# A nanobody against an antitermination protein

A methionine, flexible and nonpolar, lies on one strand of the target, an antitermination protein from Enterobacteriaceae. The binder, a nanobody of 126 residues, rests its CDR3 loop against it. Every structure here is computed, and each gain, loss or tie is an estimate rather than a measurement.

Target sequence: MKKTKFKNLLPRTEAIASLEVGDSILLAPYNDGEYAREQASIKSAAVRKGMHVALKQVMAVIEGEVVQYMIRVTRIK

Starting nanobody: EVQLVESGGGLVQPGGSLRLSCAASGRTISTFSTAWFRQAPGQEREFVAGIGGSGGSKLYADSVRGRFTNSRDNSKNTLYLQMNSLRAEDTAVYYCAALRVRGVGVIVPGPNYDYWGQGTLVTVSS

Structure prediction before any mutation:
Amino acid sequence: MKKTKFKNLLPRTEAIASLEVGDSILLAPYNDGEYAREQASIKSAAVRKGMHVALKQVMAVIEGEVVQYMIRVTRIK
Amino acid sequence: EVQLVESGGGLVQPGGSLRLSCAASGRTISTFSTAWFRQAPGQEREFVAGIGGSGGSKLYADSVRGRFTNSRDNSKNTLYLQMNSLRAEDTAVYYCAALRVRGVGVIVPGPNYDYWGQGTLVTVSS
């Protein structure tokens, strides 16, 4: 059994753009680890797409039992 | 939109087994993190078992490890929980839950899921 590293299925901008109103997607924080900066970047990307989003930090487990805090992005409008 | 419907709950003696099913509709669950939770009276919902996006990774609560096995059949868009060696403390309403994830192998052990079933009651009683 080999440890599988985390893989992104979509670029961040594309993942946000794919949201329907009322829907969410869980995004990994980027390498700097600063949730405030990541949250601001995500909100800015959503505004550029004409969207209103709500963000929530959630704890997740990645294969190989690495605990990581991630950002749940919910489209409001 | 995803709708989730649990089935398979019932009354069973200690040491017995049950298999729960969770049928998903509306969207395929292959890109979702999916999980089973349970809630006993007066308690918060408790993570039981999870499967990451693409179905490769699994996680179990310590209290059920070795006794419960979760699985997912993407062709039937259905989750399963095989519960063996049941104990009185396993008595609860069992819920399935789904959250769309960007990454493979991500499992959320907390209650931050978008979609929930209505629950199926499991009673373990001598």

Numbering is sequential along each chain and follows no antibody scheme. Each candidate mutates the running best, initially the starting nanobody, and is compared with it.

## Contacts from CDR1 and CDR2

Q: Does L59V weaken the predicted interaction with the target?

A: Yes, the modelled interaction weakens, and the mutation is dropped. Binder L59, in CDR2, rests against target V61. Valine is shorter and branches nearer the backbone, but this candidate has no reliable pose, so the cause stays open.

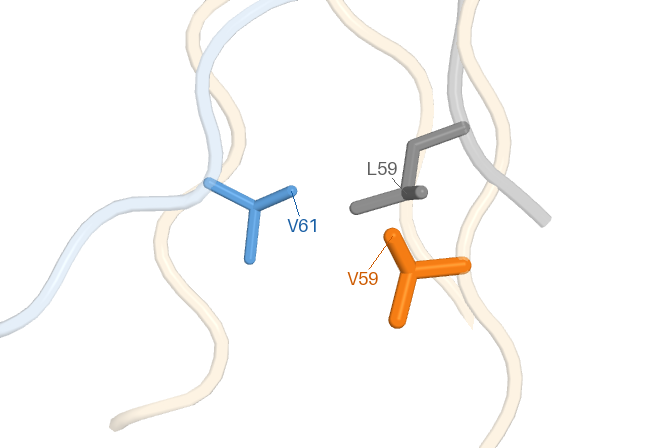
L59V beside target V61, with the old side chain gray, the new one orange and target residues blue. Dashes in these pictures mark polar contacts in a single prediction; the description keeps to bonds found in a majority of the models.

Q: How does R27F fare against the running best?

A: It is predicted to fare about equally and is not kept. Binder R27, in CDR1, forms a salt bridge with target D23, whereas phenylalanine finds no lasting partner. The bridge therefore seems to contribute little.

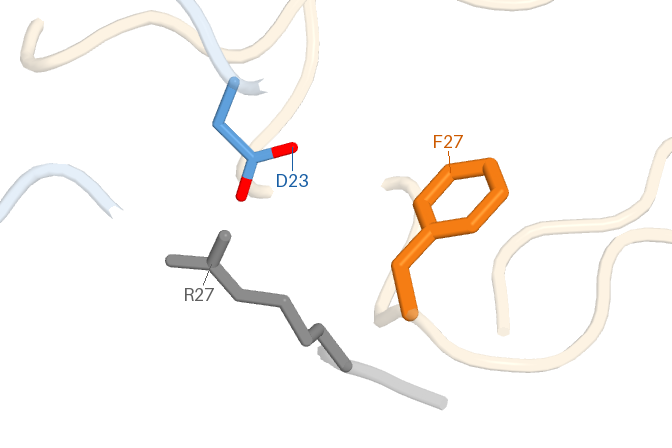
R27F beside target D23.

## CDR3 along the target's loops and strands

Q: Is G103T expected to be affinity-enhancing, affinity-reducing or neutral?

A: Affinity-enhancing, by prediction, and it becomes the running best. The glycine only grazes target loop residues F6, K7 and L9. Threonine leans on F6 and hydrogen-bonds to N8. Its methyl and hydroxyl groups plausibly suit this pairing of aromatic and polar neighbours.

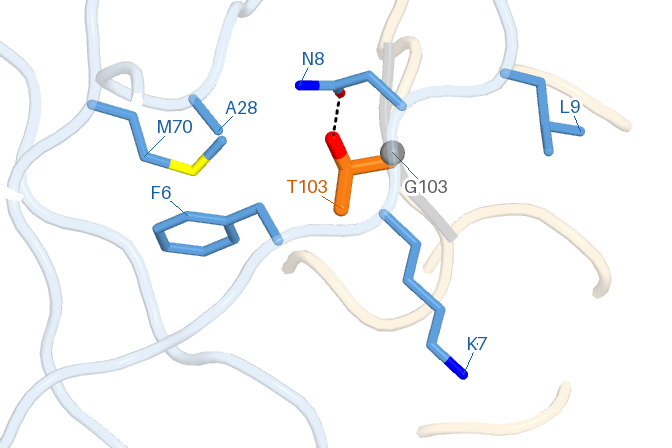
G103T with target F6, K7, N8 and L9.

Q: After V106L, does the binder attach better in the model?

A: No, it is predicted to attach far less well and is discarded. Binder V106 nestles against target I62 and M70, and the leucine candidate cannot be placed with confidence. Being nonpolar is apparently not enough here, and shape may matter too.

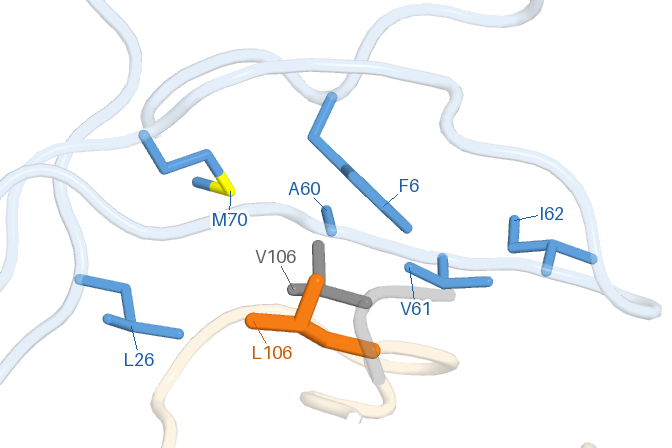
V106L with target A60, I62 and M70.

Q: Does R102G improve predicted affinity?

A: Yes, computed affinity improves, and the mutation is carried forward. The arginine lies against target A15, I25 and L27, while glycine makes backbone hydrogen bonds with target L9 and L26. Removing a long, charged side chain from nonpolar surroundings may let the loop settle.

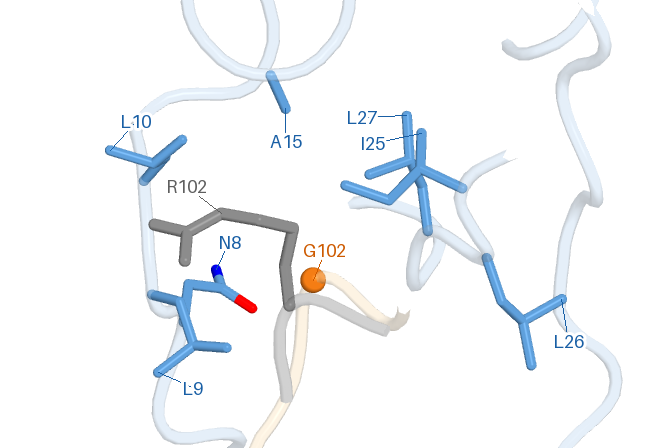
R102G with target L9, A15, I25, L26 and L27.

Q: What happens to predicted binding when the binder carries Y113L?

A: Binding probably deteriorates sharply, so the tyrosine stays. Binder Y113 only brushes target R72, and the leucine candidate yields no trustworthy pose. So faint a contact does not explain the loss, though the ring might support CDR3 itself.

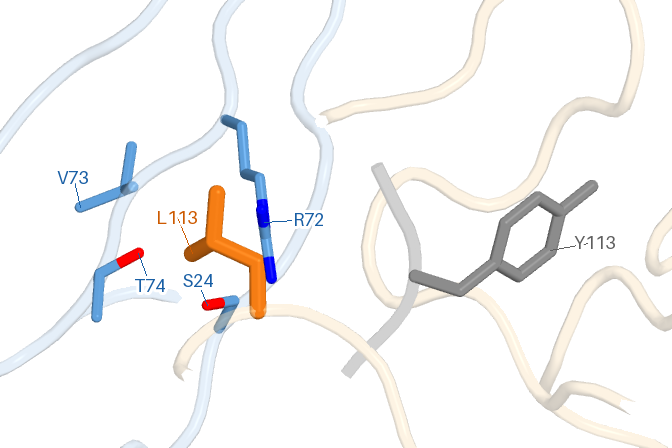
Y113L, laid onto the earlier design's pose, near target S24 and R72.

Q: Does N112D weaken the modelled interaction?

A: No, the predicted interaction tightens, giving a new running best. The asparagine hydrogen-bonds to target K56 and touches V58. Aspartate, nearly identical in shape, lies against both and forms a salt bridge with K56. The complementary charge is the likely benefit.

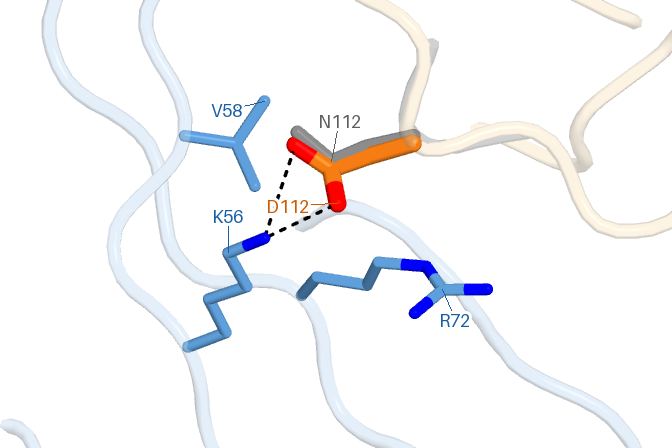
N112D with target K56, V58 and R72.

Q: How does R100K fare against the running best?

A: It is predicted to fare worse and is set aside. Lysine keeps the arginine's contact with target I25 and backbone bond with L26, but loses its hydrogen bond to S18. Binder T103 and V104 also lose hydrogen bonds to target N8 and K7, despite new contacts with target E65 elsewhere. Arginine's reach and broad polar tip seem to matter beyond its charge.

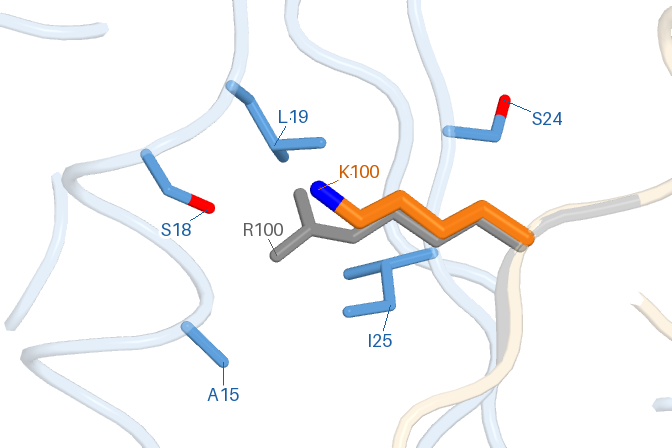
R100K with target S18 and I25.

## Around target V61, L26 and M70

Q: Would you class L59S as affinity-enhancing, affinity-reducing or neutral?

A: Neutral, by prediction, and it is not adopted. Serine gives up the leucine's contact with target V61 and merely skims G64. That contact appears dispensable, so its loss alone cannot explain the earlier valine result.

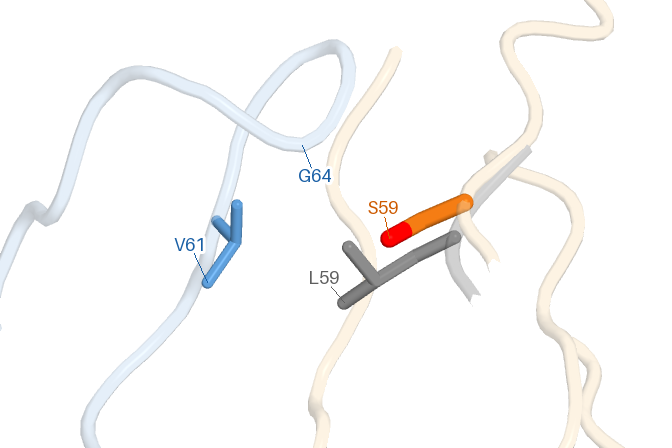
L59S with target V61 and G64.

Q: After L99F, is the binder expected to attach better?

A: No, modelled attachment is much poorer, and the leucine stays. Both side chains meet target L26, but with phenylalanine, binder V101, P109 and D112 lose their packing against target L26, M59 and K56, respectively. The rigid ring may push neighbouring parts of CDR3 out of place.

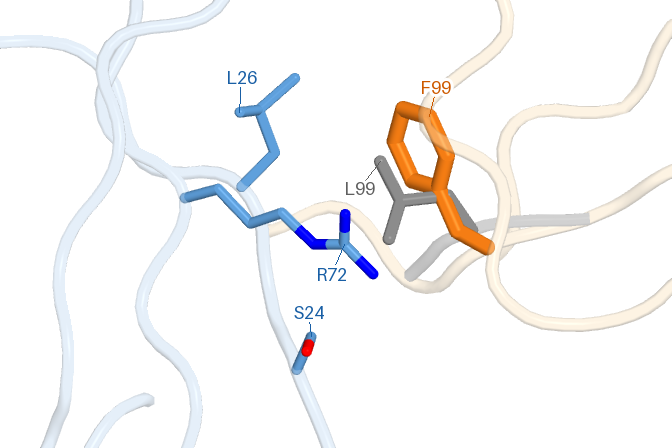
L99F with target S24, L26 and R72.

Q: Do V106K and D114Y together improve predicted affinity?

A: No, computed affinity drops steeply, and neither is kept. Lysine puts a charge where valine meets target I62 and M70. Tyrosine replaces an aspartate that hydrogen-bonds to target S24 and forms a salt bridge with R72. Either could be harmful, and no dependable pose emerges to show how.

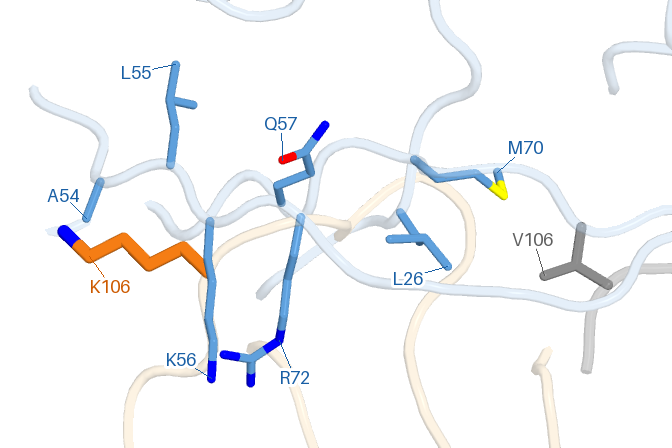
V106K, laid onto the earlier design's pose, with target L26, K56, M70 and R72.

Q: What happens to predicted binding with G102F plus V106L?

A: Binding probably deteriorates greatly, and both are dropped. F102 keeps the backbone bond to target L9, loses the one to L26 and touches L10, A15 and I25. L106 adds target L26 and A60 to the valine's contacts. These extra contacts do not explain the decline. V106L fared very poorly alone, so it may be responsible, and the phenylalanine's own effect is unknown.

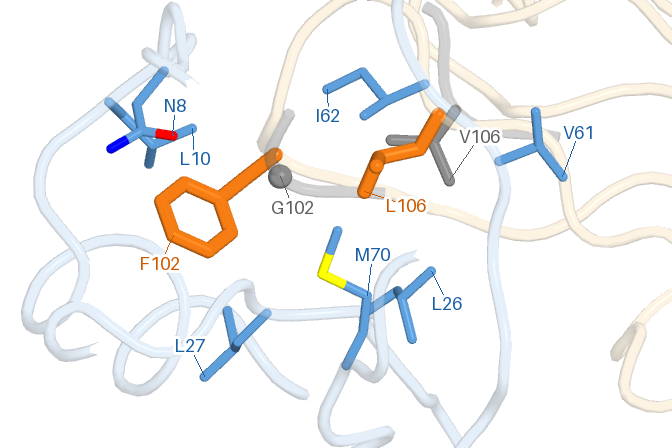
G102F and V106L with target L10, L26, I62 and M70.

Q: Does V106Y weaken the predicted interaction?

A: Yes, it weakens in the model, and valine stays. Tyrosine still meets target I62 and M70 and also reaches A60 and Q68, but binder T103 loses its hold on target F6 and N8. The ring may displace the loop. Size cannot be the whole story, since the smaller leucine costs more.

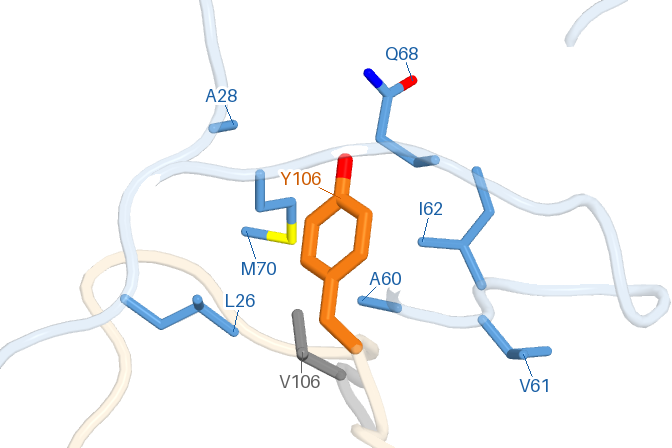
V106Y with target A60, I62, Q68 and M70.

## The target's N-terminal loop and the region near D23

Q: How does T103D fare against the running best?

A: It is predicted to fare worse and is not retained. Aspartate still touches target F6, but trades the threonine's hydrogen bond to N8 for contact with K7 and a bond to its backbone. Binder V104 loses its own backbone bond to K7. A neutral hydroxyl seems to suit this loop better than a carboxylate.

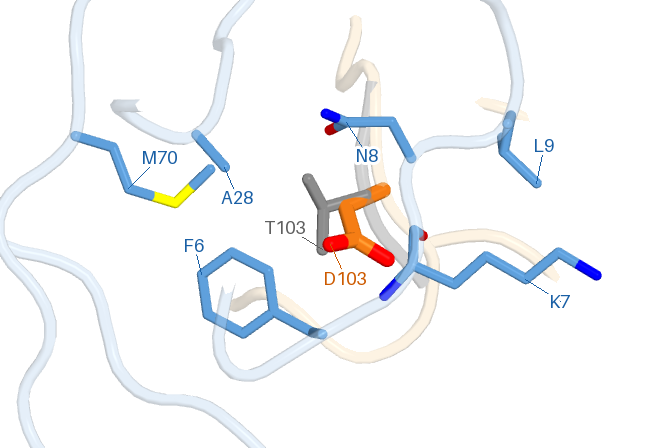
T103D with target F6, K7 and N8.

Q: Is Y113V expected to be affinity-enhancing, affinity-reducing or neutral?

A: Strongly affinity-reducing, by prediction, so it is discarded. As with leucine, the pose becomes uncertain. The tyrosine's light touch on target R72 explains neither result, which hints at a role in shaping the binder.

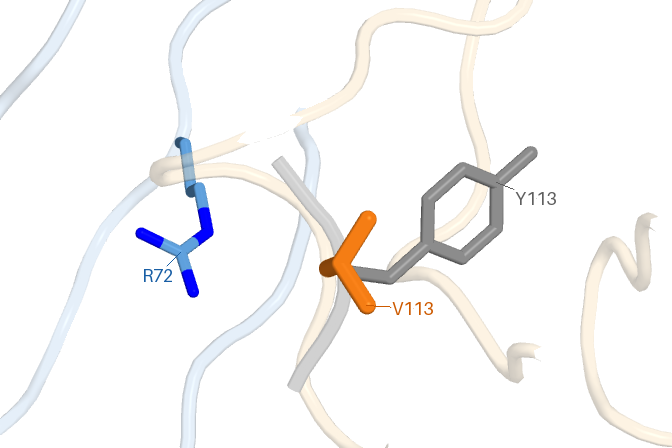
Y113V, laid onto the earlier design's pose, near target R72.

Q: After G102I and D114H together, does the binder attach better in the model?

A: Yes, it is predicted to attach better, and both join the running best. I102 keeps the backbone bond to target L9, gives up the one to L26 and fits against N8, L10, A15 and L27. H114 loses the salt bridge with target R72, but still hydrogen-bonds to S24, lies against D23 and bonds to the G22 backbone. Binder L99 and D112 gain contacts with R72. Filling a largely nonpolar patch may help, as may removing a negative charge near D23, but neither mutation can be credited alone.

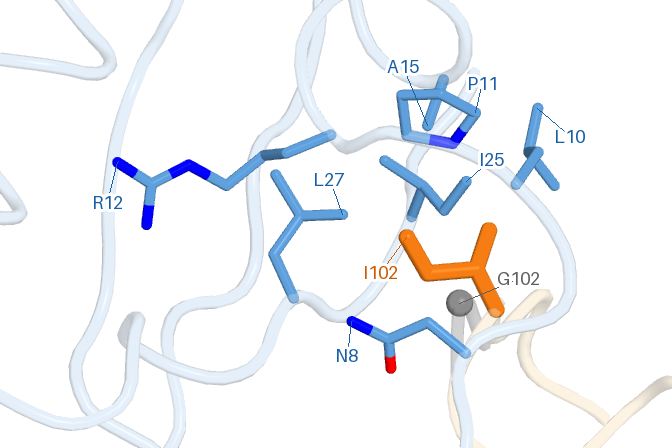
G102I with target N8, L10, A15 and L27.

Q: Does Y115G improve predicted affinity?

A: No, computed affinity falls a long way, and the tyrosine stays. Binder Y115 hydrogen-bonds to target D23, and the glycine candidate has no credible pose. Losing that bond, losing the ring and loosening the backbone could all contribute.

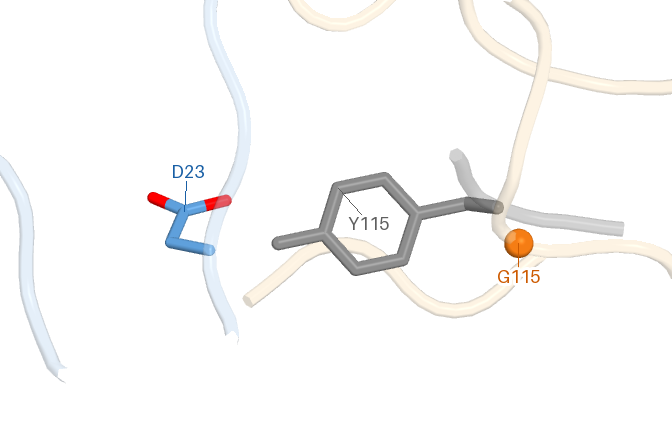
Y115G, laid onto the earlier design's pose, near target D23.

## What this target wants

The overall best design carries R102I, G103T, N112D and D114H relative to the start. It is predicted to bind far better, with a confidently modelled interface.

Final nanobody: EVQLVESGGGLVQPGGSLRLSCAASGRTISTFSTAWFRQAPGQEREFVAGIGGSGGSKLYADSVRGRFTNSRDNSKNTLYLQMNSLRAEDTAVYYCAALRVITVGVIVPGPDYHYWGQGTLVTVSS

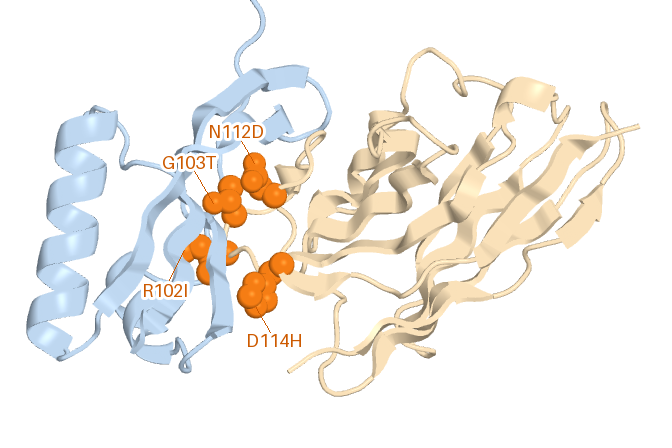
The whole final complex, with the target pale blue, the binder pale orange and side chains that differ from the start as orange spheres.

CDR3 carries the interface, with backbone hydrogen bonds to target K7, L9, L26, V61 and E63. The predictions favor leucine at binder position 99 against target L26, arginine at 100 reaching S18, threonine at 103 between F6 and N8, compact valine at 106 against M70, and aspartate at 112 beside K56 and R72. At 102 they favor glycine over arginine, and isoleucine when paired with histidine at 114. They also favor keeping the tyrosines at 113 and 115. Binder positions 27 and 59 seem less demanding, although valine at 59 fares worse.

The predictions argue against enlarging binder residues 99 and 106, placing lysine at 100 or aspartate at 103, and stripping the rings from 113 or 115. They favor side chains that fit while leaving the rest of CDR3 in place.